# Side-chain recognition between a minibinder and an aldehyde-activating protein

Target, the aldehyde-activating protein from Mesorhizobium: MITRRAECSCGQLSAVCSGEIVRISVCHCLDCKRRTGSAFSCNVRFKEGDVSIQGRAADFTRIGEQGGRVSYSFCPDCGTTVHYRIDTQPGVIAIPVGAFADPSFPPPFQSFYHDSRRCEWVEISAEPLAKIG

Starting binder, 75 residues: QSRKERLRWLIRQLAILADFYNVDLDEEVRELMRELEENDDEEDLDKIREAIVAYFVLIAELNGDYGDGGGSSSN

Modelled complex:
């Protein structure tokens, strides 16, 4: 069993993930770009029961471009989002891949809004990659 | 780095994702794994890759999954 640790920049908010990866994806939607300050987001999902959260979090909830509620948990001291949930996808916790700070983290296998919203100068070299939307 | 190791990992991930969403791909996963273990040339591996991609797209479509942006369907 592989155990993986994600944490905020200052280390006080963390998620220890001890289960199988359910999904690793890139999302090019406009909300993901705004929230992350990046040309895209990259996130991994685990079953809720496989994730142990430690530390203090502040929450921000918004309605996504397609109407779903998204709840982000971030460190109030340093600003890093460590985990989040989408109410239309119950039973999983999503974690930004970057919070693991691991250049050997497994690559994504799905890319959402890949044809419709991806910045033209962004190439996702992961292979194979399922391109959706 | 082994292309077969990557594809083997993805077939396992396909099974996990399908099970999470209650999509029955058990026979398809077994056949993909058998084909992967029996073949080494690039043409066969390309066909396995394409099938894996098609199944990941299928699972997303069946469940209305449009990513991390909090969207329901794109209607």
């Amino acid at each position: 069993m592989i155990t993986r640790r994600a944490e905020c920049s200052c280390g006080q908010l963390s998620a220890v993930c001890s289960g199988e990866i359910v999904r690793i994806s890139v999302c090019h939607c406009l909300d993901c770009k705004r929230r992350t300050g990046s040309a895209f987001s990259c996130n991994v999902r685990f079953k809720e029961g496989d994730v142990s959260i430690q530390g203090r979090a502040a929450d921000f909830t918004r309605i996504g471009e397609q109407g779903g509620r998204v709840s982000y948990s971030f460190c109030p001291d340093c600003g890093t989002t460590v985990h989040y949930r989408i109410d239309t996808q119950p039973g999983v916790i999503a974690i930004p891949v970057g919070a693991f700070a691991d250049p050997s983290f497994p690559p994504p296998f799905q890319s959402f809004y890949h044809d419709s919203r991806r910045c033209e100068w962004v190439e996702i070299s992961a292979e194979p990659l399922a391109k959706i939307g | 780095q082994s292309r077969k190791e990557r594809l083997r990992w993805l077939i396992r991930q396909l099974a996990i994702l399908a099970d999470f969403y209650n999509v029955d791909l058990d026979e398809e996963v077994r056949e993909l794994m058998r084909e992967l273990e029996e073949n080494d040339d690039e043409e066969d591996l390309d066909k396995i890759r394409e099938a894996i991609v098609a199944y990941f797209v299928l699972i997303a479509e069946l469940n209305g999954d449009y990513g991390d942006g909090g969207g329901s369907s794109s209607n």

Binder helices 1 and 3 lay across a largely nonpolar target surface including Val22, Phe109 and Pro128. The binder's terminal loop reached a polar site around target Arg23, Asn43 and Arg45.

All structures and effects on binding were computational predictions, not measurements. Each design was made from, and compared with, the best so far, called the working design.

## Gln13→Glu and Tyr66→His

Binder Gln13, in helix 1, rested on target Phe109, and loop residue Tyr66 on target Tyr113. With both changed, the predicted grip tightened. Glu13 added contact with target Ile21 despite the nearby negative charge of target Glu20, while His66 made only light contact. The added packing may have helped. Both changes were carried forward.

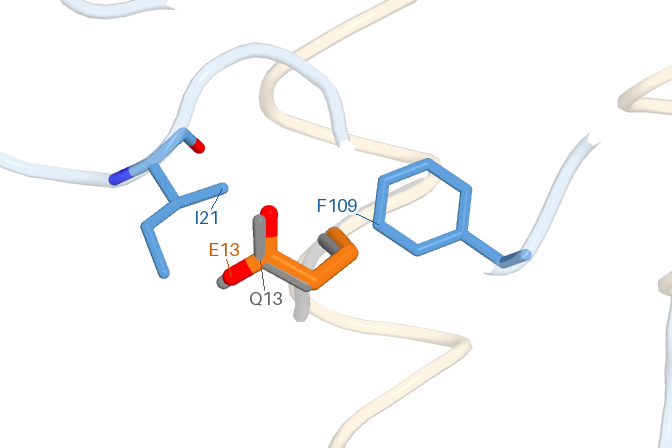
Gln13→Glu beside target Ile21 and Phe109, with the old side chain gray, the new orange and target residues blue. Dashes in these pictures mark polar contacts in a single prediction; the discussion ignores those that don't recur across predictions.

## Glu27→Ala and Gly69→Asn

Glu27, in binder helix 2, had no steady partner; loop residue Gly69 grazed target Cys32 and Arg62. The changes produced about equivalent predicted binding and were not kept. Asn69 met Cys32 and hydrogen-bonded through its backbone to Arg62, apparently to little benefit.

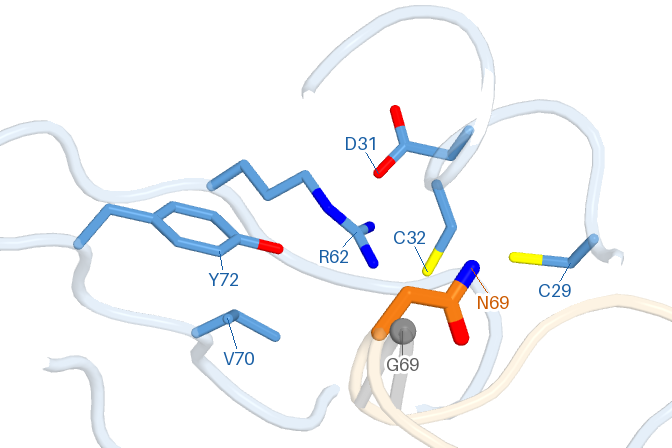
Gly69→Asn near target Asp31, Cys32 and Arg62.

## Asp68→Ile and Gly69→Gln

Beside the lightly engaged Gly69, binder Asp68 formed salt bridges with target Arg23 and Arg45 and hydrogen bonds with target Ser25 and Asn43. The variant was predicted to be the weaker binder. Gln69 lay against target Cys32 and Tyr84, but Ile68 lost the polar network, probably because a hydrocarbon side chain cannot satisfy those partners.

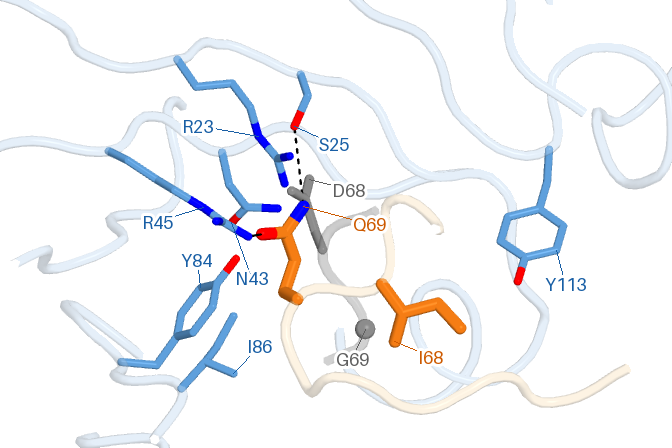
Asp68→Ile and Gly69→Gln among target Arg23, Asn43, Arg45 and Tyr84.

## Glu13→Gln, Phe20→Glu and Gly69→Asp

In helix 1, Glu13 touched target Ile21 and Phe109, and Phe20 covered target Val22 and Val92; Gly69 made glancing contacts. In silico, the changes lowered affinity. Asp69 paired with target Arg62 but approached the like-charged target Asp31, and Gln13 lost Ile21. Placing a carboxylate against the two valines may also have been costly.

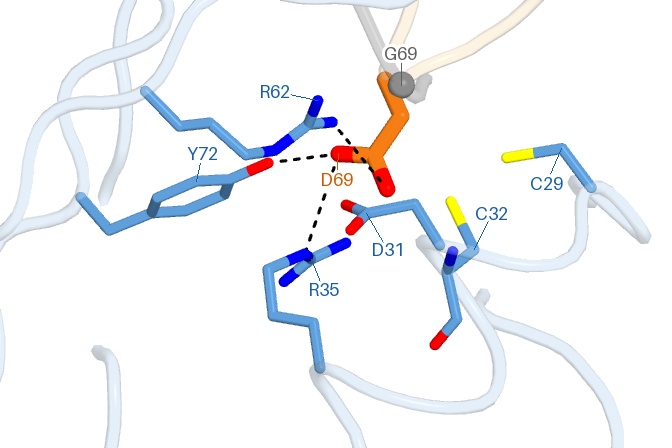
Gly69→Asp near target Asp31, Cys32 and Arg62.

## Asp26→Glu, Arg49→Ala and Val57→Ile

In helix 3, Arg49 formed a salt bridge with target Glu127 and touched target Pro128, while Val57 brushed target Ala130. Asp26, in helix 2, had no lasting contact. The changes strengthened predicted binding, and all entered the working design. Ala49 retained Pro128 without the salt bridge, and binder Tyr21, Val53 and Phe56 gained contacts with target Gln89, Pro128 and Gln110, respectively. The helices may have settled more closely, though no single change could be credited.

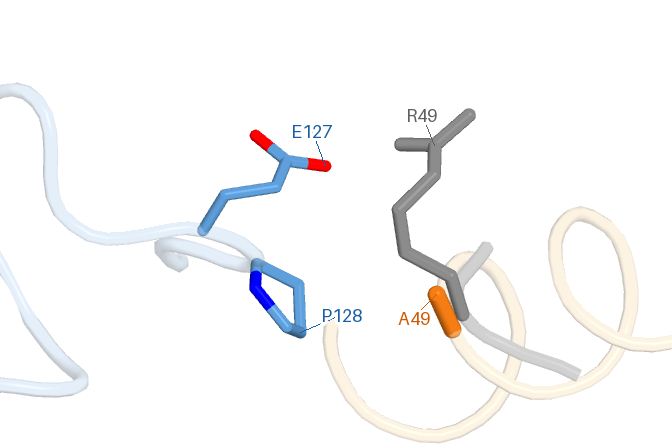
Arg49→Ala beside target Glu127 and Pro128.

## Phe20→Ile and Gly67→Thr

Binder Phe20 covered the target valines, and the backbone of loop residue Gly67 hydrogen-bonded to target Arg45. Predicted binding after these changes was greatly reduced. Ile20 kept the valine contacts, but Thr67 lost the hydrogen bond, and neighboring Asp68 lost its salt bridge to target Arg23. The loop may have needed glycine's conformational freedom.

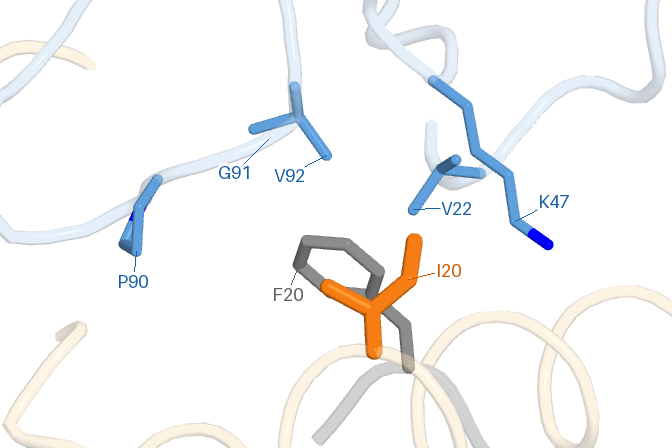
Phe20→Ile near target Val22, Lys47 and Val92.

## Arg6→His, Asp68→Ser and Ser72→Val

Arg6, in helix 1, touched target Pro107 and hydrogen-bonded to the target backbone at Pro108 and Glu127. In the loop, Asp68 held its polar network and Ser72 made little contact. The modelled grip neither tightened nor loosened appreciably, so the working design stood. His6 retained Pro107 and Glu127, and Val72 remained peripheral. Ser68 hydrogen-bonded to target Ser41 and Asn43, perhaps offsetting the lost salt bridges.

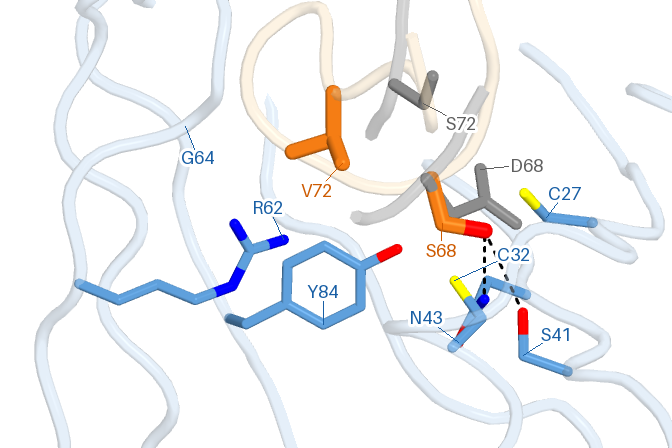
Asp68→Ser and Ser72→Val with target Ser41, Asn43, Arg62 and Tyr84.

## Tyr21→Asn, Asp68→Asn and Ser72→Val

Tyr21, in helix 1, hydrogen-bonded to target Gln89; binder Asp68 occupied the polar site, and Ser72 skimmed target Tyr113. These changes produced roughly equivalent computed binding and were not retained. Asn21 lost its bond, and Asn68 kept only target Cys27. Val72 settled against target Arg62, Gly64 and Val70, possibly compensating.

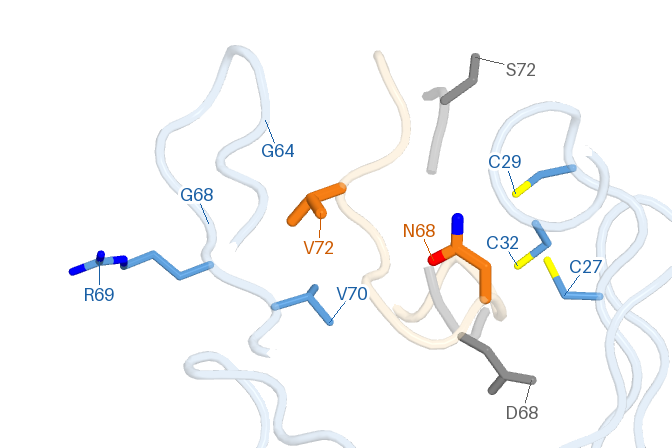
Asp68→Asn and Ser72→Val with target Cys27, Gly64 and Val70.

## Ile16→His, Ile57→Asp and Asp68→Leu

Ile16, in helix 1, lay against target Glu20 and Val22; binder Ile57 grazed target Ala130, and Asp68 engaged the target arginines. The variant was predicted to be much the weaker binder. It could not be placed reliably, so contacts offered no explanation. Leucine in a polar site and polar groups replacing the isoleucines were all plausible liabilities.

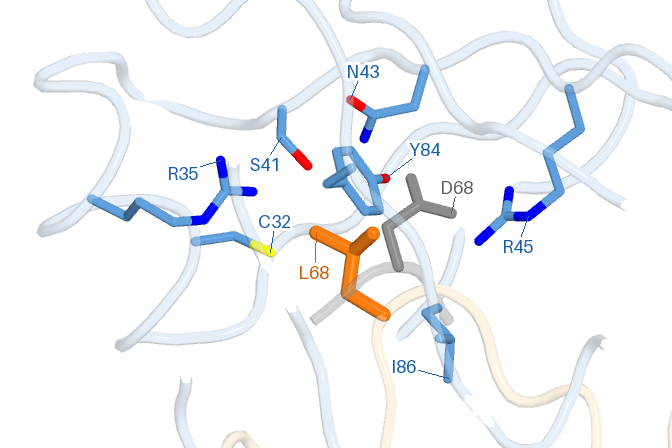
Asp68→Leu with target Asn43, Arg45 and Tyr84.

## Arg6→Met, Leu7→Lys, Asp65→Leu and Asp68→Ala

In helix 1, Arg6 bonded to the target backbone and Leu7 touched target Pro128. Both loop aspartates paired with target Arg23. In silico, the changes lowered affinity sharply. No dependable bound arrangement emerged, but removing both carboxylates may have left that arginine without a partner.

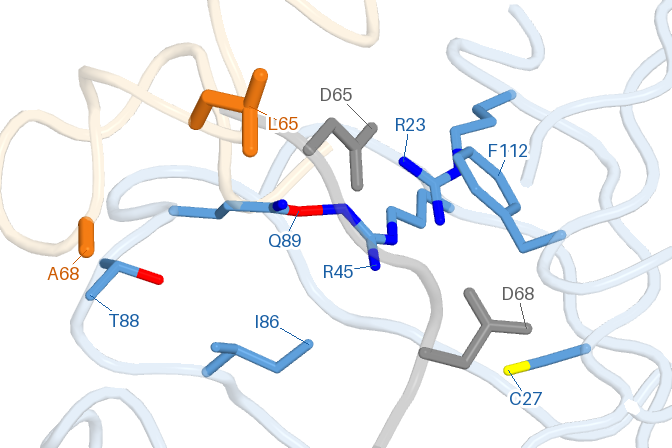
Asp68→Ala and Asp65→Leu, overlaid on the earlier design's pose, near target Arg23, Arg45 and Phe112.

## Arg6→Lys, Phe20→Met and Val53→Lys

Binder Arg6 held the target backbone, Phe20 covered the valines, and Val53, in helix 3, touched target Pro128 and Ala130. The changes weakened predicted binding. Met20 kept the valines, but Lys6 lost the backbone bonds, Lys53 brought charge against target Pro128 and Leu129, and binder Asp68 lost part of its network. Any of these could have contributed.

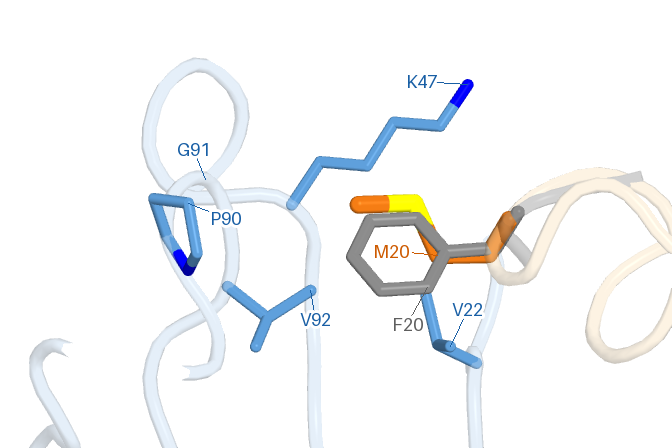
Phe20→Met near target Val22, Lys47 and Val92.

## Leu10→Met and Ser72→Tyr

Leu10, in helix 1, sat against target Phe109 and Pro128, while binder Ser72 was scarcely engaged. Computed binding after the changes was reduced. Met10 kept both partners, Tyr72 met target Asp31, and binder Gly69 lost a backbone bond to target Arg62. The bulky ring may have displaced the loop, or methionine fitted less well.

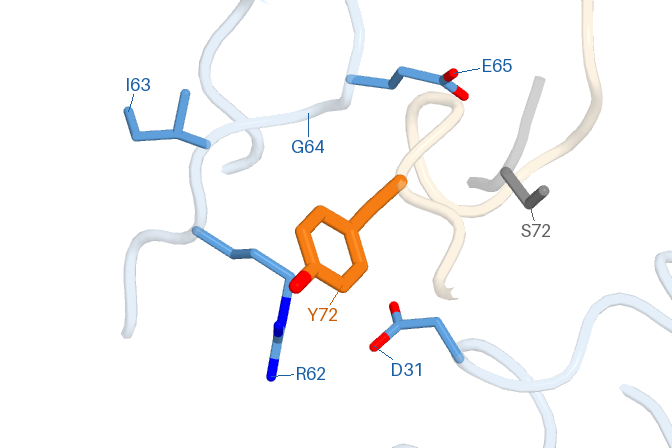
Ser72→Tyr near target Asp31 and Arg62, with the old binder overlaid on the new pose.

## Glu13→Phe and Ala49→Trp

Binder Glu13 touched target Ile21 and Phe109, and binder Ala49 touched target Pro128. The predicted grip loosened greatly. No trustworthy pose remained to show why, although the large rings may have crowded the helices off the surface.

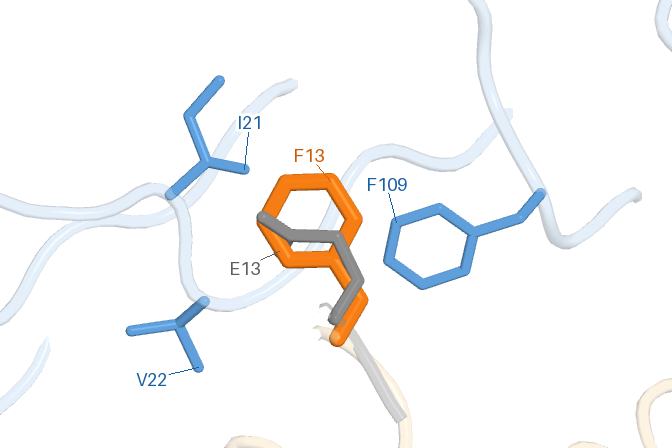
Glu13→Phe with target Ile21, Val22 and Phe109.

## Arg6→Ser and Leu10→Gln

Binder Arg6 reached the target backbone, and Leu10 spanned target Phe109 and Pro128. Replacing them produced looser modelled binding. Ser6 lost the backbone bonds, probably for lack of reach. Gln10 hydrogen-bonded to the Pro128 backbone but left Phe109, seemingly a poor exchange for nonpolar packing.

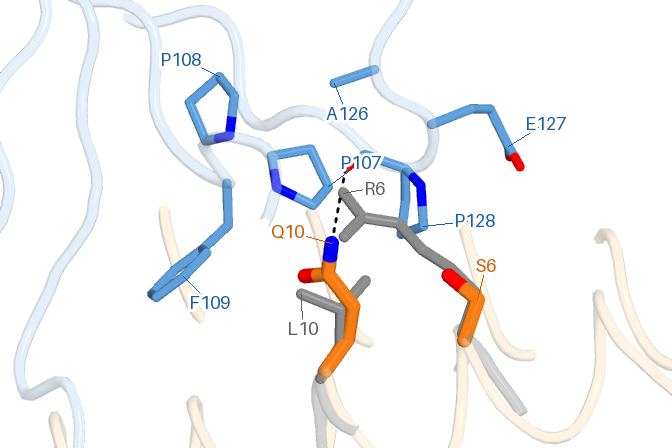
Leu10→Gln and Arg6→Ser near target Pro107, Phe109 and Pro128.

## Glu13→Pro, Leu17→Gln, Phe20→Leu and Gly69→Asn

In helix 1, Glu13 lay near target Glu20, while Leu17 and Phe20 touched target Val22. The backbone of binder Gly69 bonded to target Arg62. The variant was predicted to be the stronger binder and became the working design.

Pro13 kept target Phe109 while removing a like-charge pairing, and Leu20 retained Val22. Gln17 hydrogen-bonded to target Gln110 and the Val22 backbone, and Asn69 to target Asp31. Less repulsion and new hydrogen bonds plausibly helped. Since Asn69 had brought no evident gain earlier, the helix changes may have mattered more.

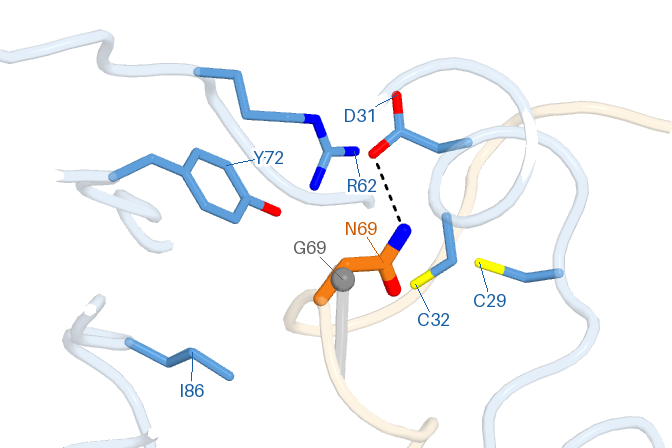
Gly69→Asn beside target Asp31, Cys32 and Arg62.

## Leu10→Gly, Asp65→Glu and His66→Asn

Binder Leu10 rested on target Phe109 and Pro128. In the loop, Asp65 engaged target Arg23, Gln89 and Phe112, and His66 met target Gln66 and Tyr113. In silico, the changes lowered affinity. Glu65 paired with target Arg23 and Arg45 but lost its other partners, Asn66 kept only its backbone bond to Tyr113, and binder Arg6 traded its backbone bonds for a salt bridge. Gly10 gave up most of leucine's packing and may have destabilized the helix.

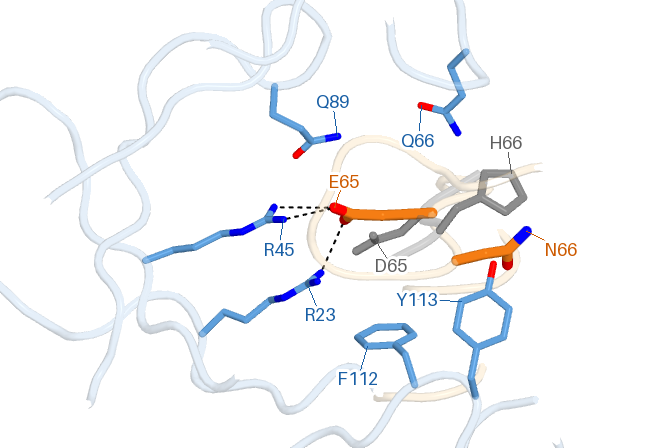
Asp65→Glu and His66→Asn among target Arg23, Arg45, Gln89 and Tyr113.

## What the target asked of a binder

The best design overall came from Glu13→Pro, Leu17→Gln, Phe20→Leu and Gly69→Asn, and inherited Asp26→Glu, Arg49→Ala, Val57→Ile and Tyr66→His. Its interface was modelled with confidence, and its predicted binding far exceeded that of the starting binder.

Final sequence: QSRKERLRWLIRPLAIQADLYNVDLEEEVRELMRELEENDDEEDLDKIAEAIVAYFILIAELNGDHGDNGGSSSN

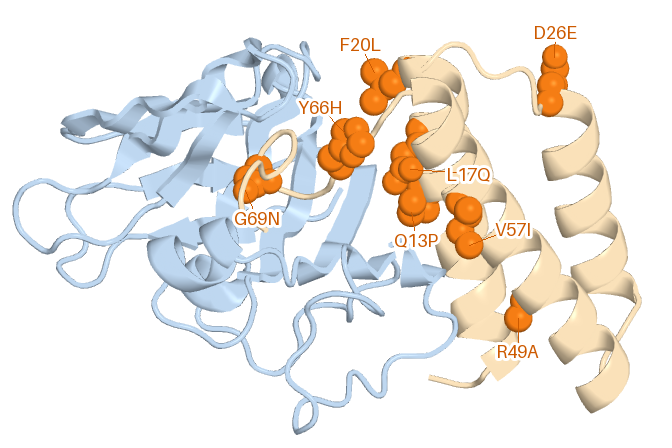
The final complex, with the target pale blue, the binder pale orange and side chains differing from the start as orange spheres.

The predictions favored a nonpolar binder face, with Trp9, Leu10, Ile16, Leu20, Val53 and Phe56 covering target Val22, Phe109 and Pro128. Around it they favored compact residues at binder positions 13 and 49, and side chains able to hydrogen-bond to the target backbone at 6 and 17. In the loop, they favored Asp65, Gly67 and a small polar residue at 68, where serine and asparagine were tolerated in place of aspartate, each alongside Val72.

Designs fared worse in prediction when they carried a nonpolar residue at 68, charge at 20 or 53, large rings at 13, 49 or 72, or a replacement for Leu10. Because changes always came in groups, each of these preferences remained an inference.